Minibinder replacements against glutathione S-transferase 1-1

The target is glutathione S-transferase 1-1 from Schizophora.

Target sequence: MDFYYMPASAPCRAVLLTAQCVGIELNKILLDLRAGEHLTPEFLKINPQHTIPTLVDKDFALWESRAIMIYLVEQYAKTDSLYSQCPETRATINQRLYFDMNLALTFGKYFYKPVMSKTPFDPEQRKQLETQLELFNTLLAGNNFVIGETLTLADLALLATISTIDVAQCLKDFNVNVRKYAHIQKWYENMRAVTPGFKENQEGCLEMKKFLEGQ

Starting binder: GVDPAIKERLREELERAVARGATPVELIKVINEFLSPSEADLVHFVAAQSPDAPGSRNYRRATVDEIVDTVADFMPPAFGPDGAYARRRRQ

Structure prediction before any mutation:
Amino acid sequence: MDFYYMPASAPCRAVLLTAQCVGIELNKILLDLRAGEHLTPEFLKINPQHTIPTLVDKDFALWESRAIMIYLVEQYAKTDSLYSQCPETRATINQRLYFDMNLALTFGKYFYKPVMSKTPFDPEQRKQLETQLELFNTLLAGNNFVIGETLTLADLALLATISTIDVAQCLKDFNVNVRKYAHIQKWYENMRAVTPGFKENQEGCLEMKKFLEGQ
Amino acid sequence: GVDPAIKERLREELERAVARGATPVELIKVINEFLSPSEADLVHFVAAQSPDAPGSRNYRRATVDEIVDTVADFMPPAFGPDGAYARRRRQ
Repeated sequence: MDFYYMPASAPCRAVLLTAQCVGIELNKILLDLRAGEHLTPEFLKINPQHTIPTLVDKDFALWESRAIMIYLVEQYAKTDSLYSQCPETRATINQRLYFDMNLALTFGKYFYKPVMSKTPFDPEQRKQLETQLELFNTLLAGNNFVIGETLTLADLALLATISTIDVAQCLKDFNVNVRKYAHIQKWYENMRAVTPGFKENQEGCLEMKKFLEGQ
Repeated sequence: GVDPAIKERLREELERAVARGATPVELIKVINEFLSPSEADLVHFVAAQSPDAPGSRNYRRATVDEIVDTVADFMPPAFGPDGAYARRRRQ
């Protein structure tokens, strides 16, 4: 399976975490985005949205990290633990995957434009991000994982997103601290202890940090 | 923020590229002339993660005006008359 990616990308790391947890190996293909490798005629035939991550499994092309994660589990996992066949649990996993997508978008609105434009971070956007983090902290209360006591795709997606927000603190005046939320901090340390591929996720966060410090 | 002269020059360069039948890859190279290497890395990284982000889809279907406005939103204030881009060009 060919996997078009960059390690600094949280959506790409969520797929890599999933592959590690399922016990499969991806043929990782690093794209040079500045050179436009995602916009070649060859890549546009695979993914007309020209986004990463993109997976190619034989003749099947798929993008959208959360869809790729589900595909890998349904196609290659030996159990349903990461993506339950129970309708209520499966629906809750899906709900948390949409929550993660909204959290990532809220982070992006607060973070990427000010960093690129070298303008101050917007306090209203920071408040929106903090509101999402407060909700995540509430959802974790009384649970060892995002959904009760078992590791799911929801944990893997949120780990990649939260670790990205955590590394963004290297920037002056970012002023969002994911570790101040007690349930998030407990959950994050649990993920460090139990998640296959956690070390590799952190190596990808170092690549993001290098981008940020080179600005 | 962005110097109107720099924005107009980007428009002119993109219009010439489109008139020559530039591919999306060639349009990225034109845009990169207006950015430092690290700025280009970040802009294209963000665009590749969100199809609706500035610059992500404009390379194939947008008008030159839409591309210029999108890239200008990502240009830092340093691209004004006294910015890092203007200083690099004058050297």

All structures, and all verdicts on how a replacement affects binding, are computed rather than measured.

1. Problem: What follows from the binder replacements A to Q at position 40 and F to D at position 45, both in helix 3? Solution: The variant is predicted to bind worse, leaving the start as the current lead. Binder A40 originally meets target R34, while F45 nestles against target A8, S9, Y112, M208 and F211. The variant cannot be placed reliably; a charge in that largely nonpolar pocket may be responsible, but neither replacement is tested alone.

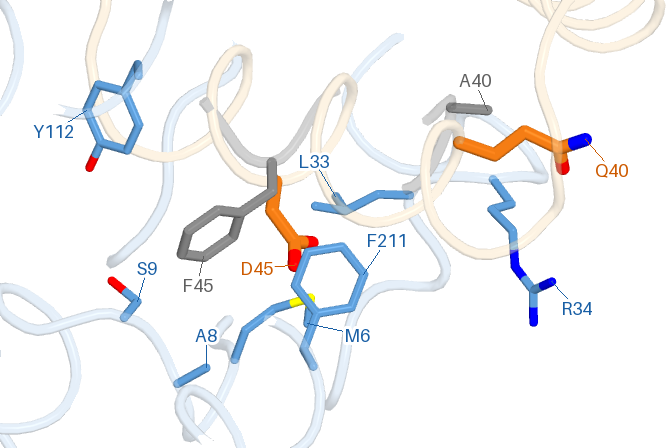
F to D at position 45 and A to Q at position 40 (old side chains gray, new orange), with target residues including R34, Y112 and F211 in blue. Dashes in these pictures mark polar contacts in a single prediction; some don't hold up in repeat predictions, and the text doesn't count them.

2. Problem: What about P to D at position 24, in helix 2, with F to Y at position 45? Solution: The pair is expected to hurt. No dependable complex emerges. Losing proline's contact with target L39 could matter, as could bringing a hydroxyl into the pocket.

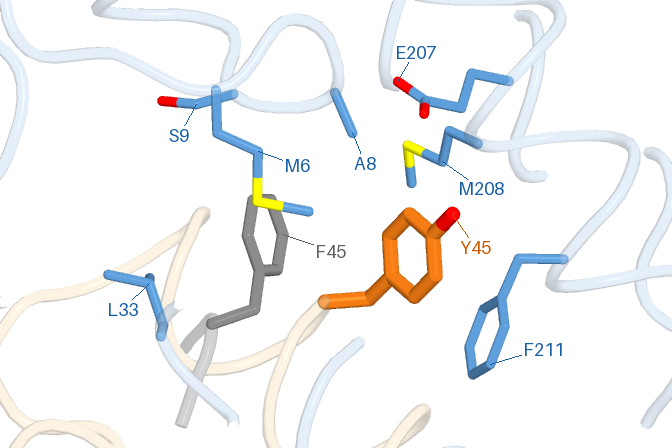
F to Y at position 45, near target A8, M208 and F211.

3. Problem: How does S to A at position 38, in helix 3, fare? Solution: It is predicted to bind far better and becomes the current lead. The backbone hydrogen bond to target Q215 persists. Binder D73 gains a salt bridge to target K113, while binder F74 gains contact with K113 and a backbone hydrogen bond to target S117. Alanine favors helices and may steady this one.

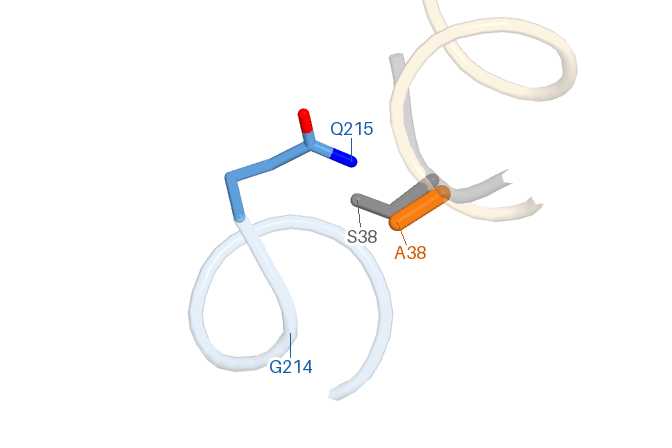
S to A at position 38, beside target G214 and Q215.

4. Problem: What does V to K at position 43, in helix 3, do? Solution: The modelled interaction gets much weaker. Valine only grazes target M116, and the lysine variant has no trustworthy placement. A long, charged side chain probably fits poorly here.

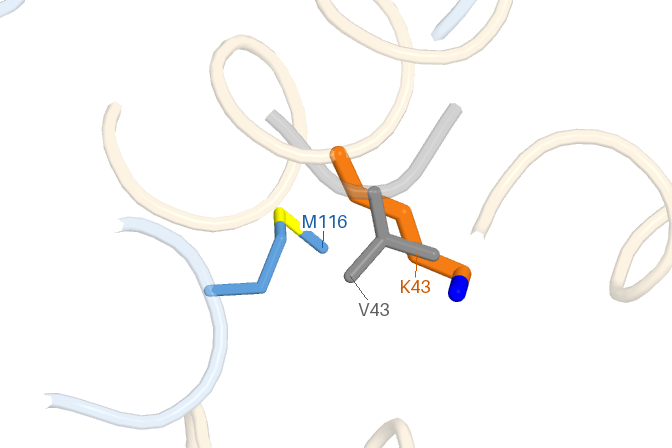
V to K at position 43, beside target M116.

5. Problem: How do L to F at position 42, in helix 3, and P to D at loop position 76 combine? Solution: The predicted effect is negative. The ring keeps leucine's contacts and adds target Y112, V115 and L212, but aspartate gives up proline's contact with target S117, and binder F74 and M75 lose packing. Those losses may outweigh the gains.

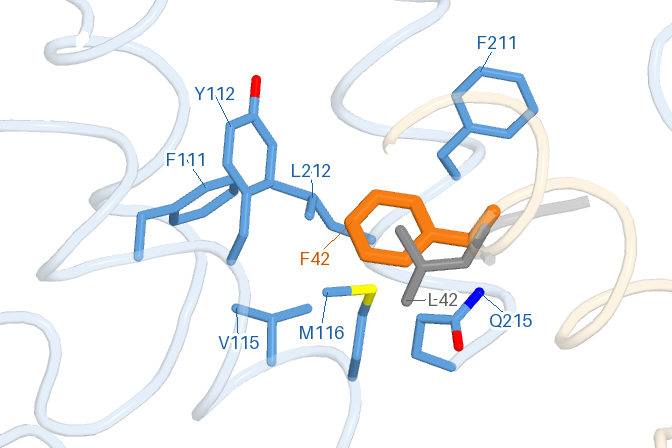
L to F at position 42, among target Y112, M116 and F211.

6. Problem: Does M to L at loop position 75 help or hurt? Solution: It is expected to hurt. Methionine rests against target M116, whereas leucine merely brushes target S117. Binder P76 and P77 lose their packing against S117, and F74 its backbone bond there, suggesting that the branched side chain shifts the loop.

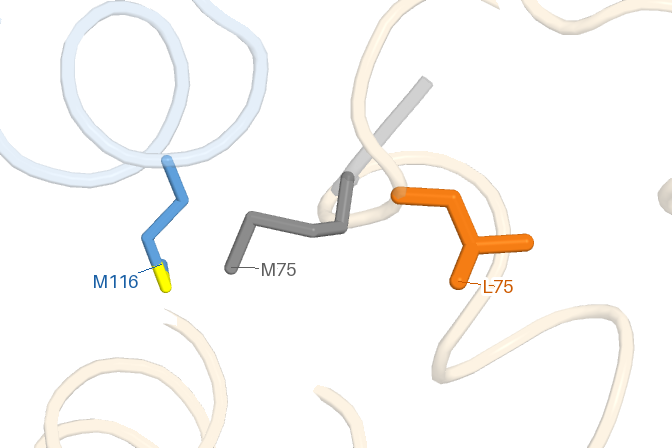
M to L at position 75, beside target M116.

7. Problem: What comes of E to N at position 39 with D to Y at position 41, in helix 3? Solution: The design is predicted to bind far more weakly. Binder E39 hardly reaches target Q215, but D41 forms a salt bridge with target R34. Losing that bridge is the likelier cause, though the replacements come together and the variant's placement is uncertain.

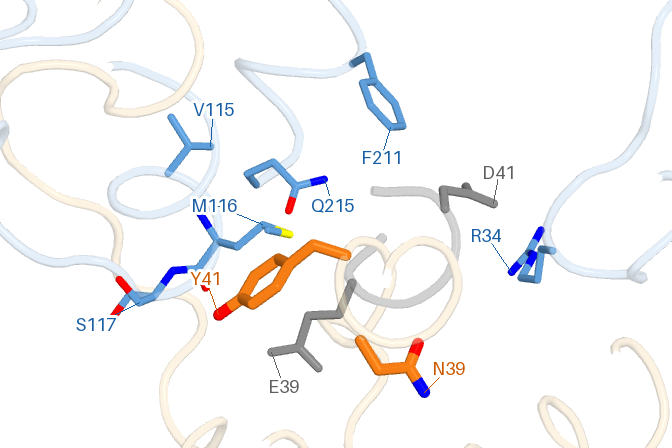
D to Y at position 41 and E to N at position 39, overlaid on the earlier design's pose, with target R34, F211 and Q215.

8. Problem: What about I to V at position 28, in helix 2, plus R to I at loop position 57? Solution: The modelled interaction gets much stronger, and both enter the current lead. Valine loosens contact with target L39, and isoleucine skims target H50 where arginine had no lasting partner, which explains little. The benefit may be indirect: binder V43 and F45 gain contacts with target M116 and M6 respectively, and binder Y59's backbone bonds to H50.

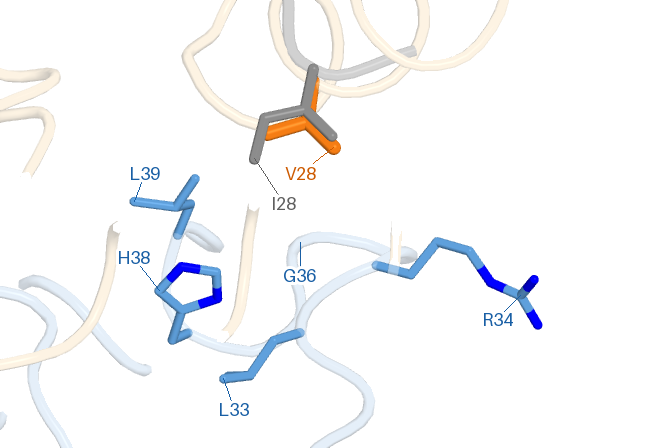
I to V at position 28, near target R34, G36 and L39.

9. Problem: How does F to Y at position 45 fare alongside D to T at position 73, in helix 4? Solution: This variant is predicted to bind worse. Tyrosine hydrogen-bonds to the backbone of target A8 but loses target Y112, and threonine cannot keep the salt bridge to target K113. Either loss could be responsible.

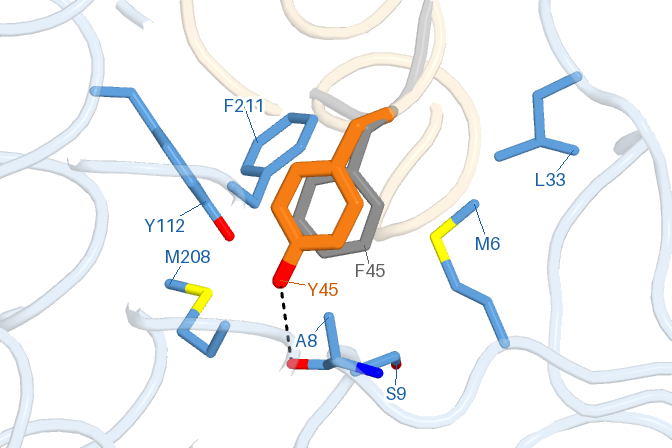
F to Y at position 45, among target M6, A8 and Y112.

10. Problem: What is the effect of Q to E at loop position 49? Solution: The predicted effect is negative. Glutamine lightly touches target T51, while glutamate hydrogen-bonds to target S9 and Y112. Meanwhile binder F45 loses target M6, and binder V46 loses target M116. The new bonds may not repay those losses and the cost of stripping water from a charge.

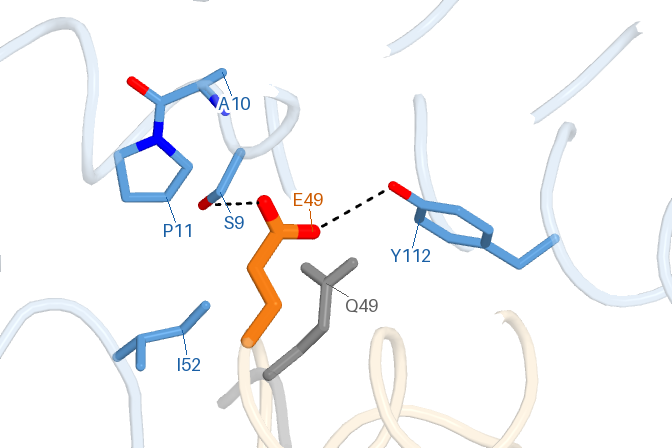
Q to E at position 49, near target S9, P11 and Y112.

11. Problem: What happens with N to Q at position 32, in helix 2? Solution: It is expected to hurt greatly. Both amides hydrogen-bond to the backbone of target R34, but binder A40, D41 and H44 now lose their packing against that arginine. The extra methylene perhaps keeps the bond at the expense of the surrounding fit.

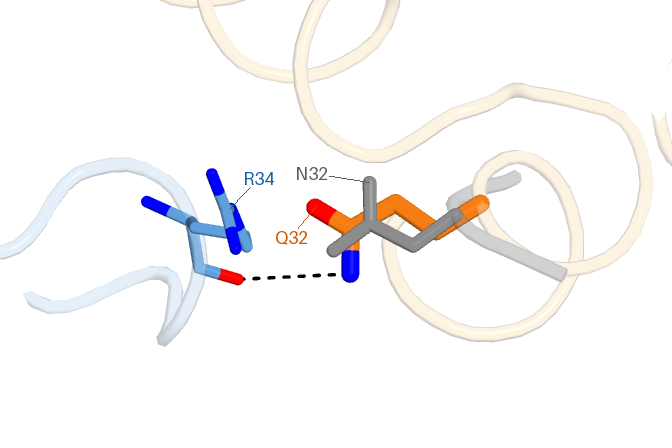
N to Q at position 32, beside target R34.

12. Problem: Where do P to E at position 24 and M to F at position 75 take the design? Solution: It is predicted to bind more weakly. The positions keep their respective target partners, L39 and M116. Elsewhere, contacts come and go, with binder V43 leaving M116 and binder F45 trading target M6 for M208, so no clear cause stands out.

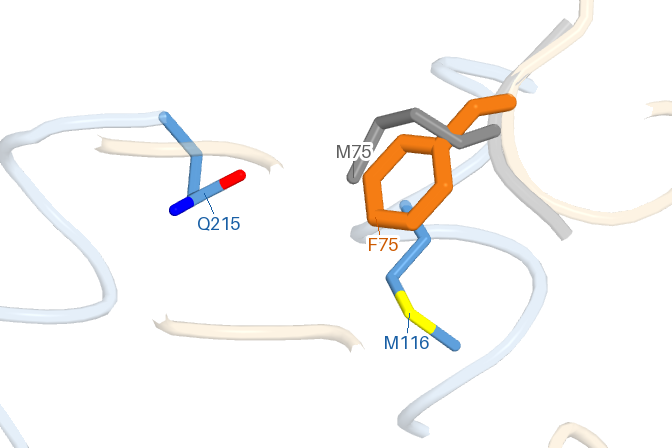
M to F at position 75, with target M116 and Q215.

13. Problem: What does A to N at position 48, in helix 3, do? Solution: The variant is predicted to bind more tightly and becomes the current lead. Alanine makes only glancing contacts, whereas asparagine lies against target L33 and T51 and hydrogen-bonds to the backbone of target H50 and I52. Its short amide seems well matched to these main-chain groups.

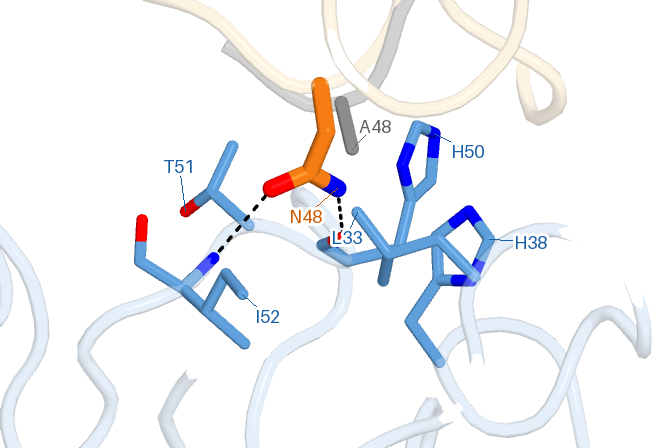
A to N at position 48, among target L33, H50, T51 and I52.

14. Problem: What follows from A to V at position 40 with N to G at position 48? Solution: The predicted effect is strongly negative. Valine still meets target R34, but glycine offers only a backbone bond to target I52. Losing the amide's contacts is a plausible cause, although both new residues could also unsettle the helix.

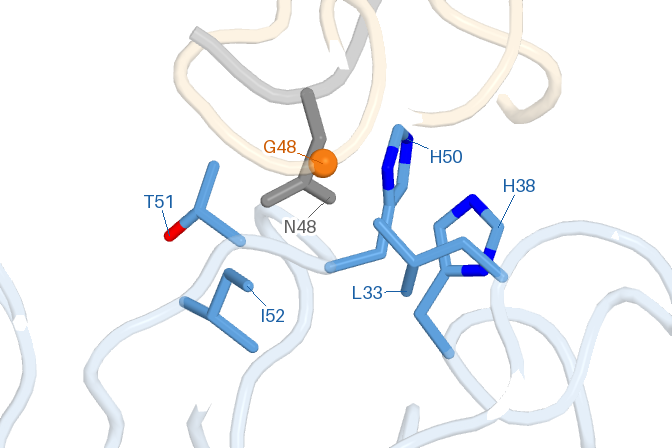
N to G at position 48, near target H50, T51 and I52.

15. Problem: How does A to L at position 38 compare? Solution: It is predicted to bind much worse. The backbone bond to target Q215 disappears, and leucine only skirts target F211, G214 and Q215. Binder F74 also loses its bond to target S117. Since leucine, like alanine, favors helices, bulk is the likelier difficulty.

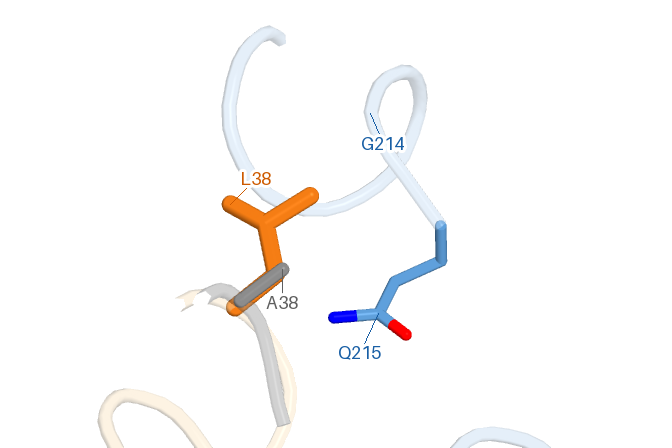
A to L at position 38, beside target G214 and Q215.

16. Problem: Does A to D at position 40 help or hurt? Solution: It is expected to hurt badly. Alanine sits against target R34, and despite that positive neighbor, the aspartate variant yields no reliable complex. The spot may be too tight, or a second acid beside binder D41 unfavorable.

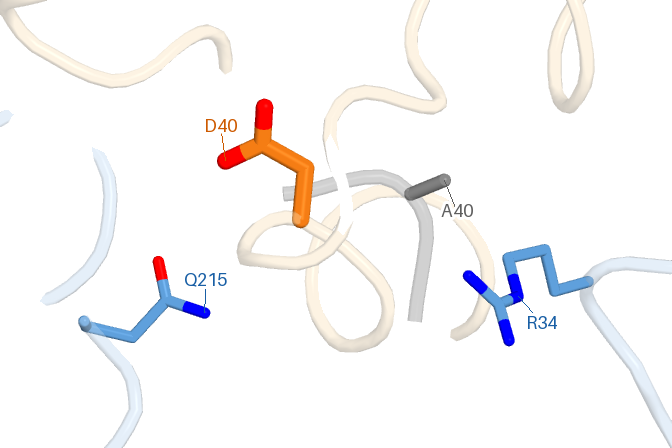
A to D at position 40, overlaid on the earlier design's pose, with target R34 and Q215.

17. Problem: What about V to I at position 28 with Y to Q at loop position 59? Solution: The modelled interaction gets far weaker. Isoleucine regains target L39, but glutamine loses tyrosine's contacts with target L39 and H50, including the backbone bond. The missing ring may matter most, yet the variant also reverses part of trial 8, so the cause stays unresolved.

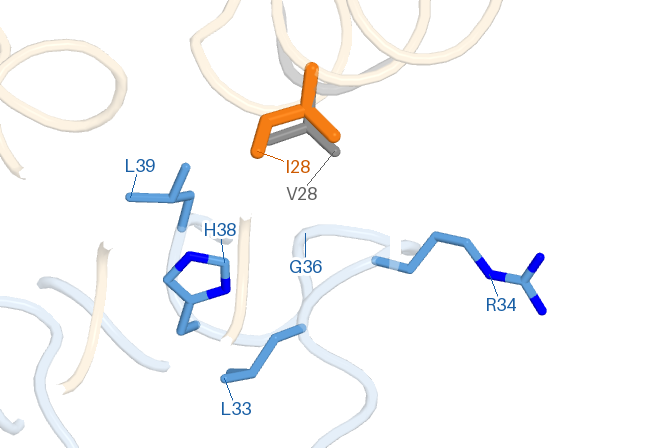
V to I at position 28, near target L33, G36 and L39.

The best design overall comes from trial 13. It carries I to V at position 28, S to A at position 38, A to N at position 48 and R to I at position 57, and is predicted to bind far better than the start.

Final binder: GVDPAIKERLREELERAVARGATPVELVKVINEFLSPAEADLVHFVANQSPDAPGSINYRRATVDEIVDTVADFMPPAFGPDGAYARRRRQ

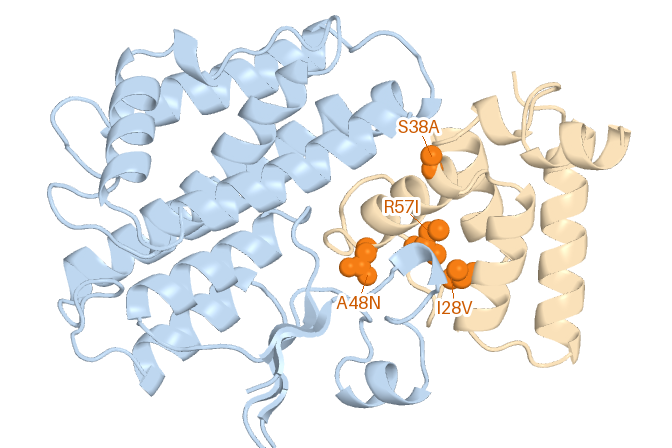
The final complex, with the target pale blue, the binder pale orange and side chains that differ from the start as orange spheres.

The predictions favor a binder centered on helix 3, with aromatic F45 in the pocket by target Y112 and F211, the N48 amide against the target backbone, and small alanines at positions 38 and 40. Around target R34, they favor the binder's short N32 amide and acidic D41. Nonpolar binder residues L42, V43, V46, F74 and M75 surround target M116, binder D73 pairs with target K113, and the binder's Y59 ring covers target L39 and H50. Binder V28 and I57 are supported only as a pair, and the evidence for D41, L42, F45, Y59 and D73 also comes from paired replacements.

The predictions disfavor added charge at binder positions 40, 43 and 49, larger side chains at 32 and 38, and leucine at 75. They also suggest weighing each new contact against what the rest of the interface gives up.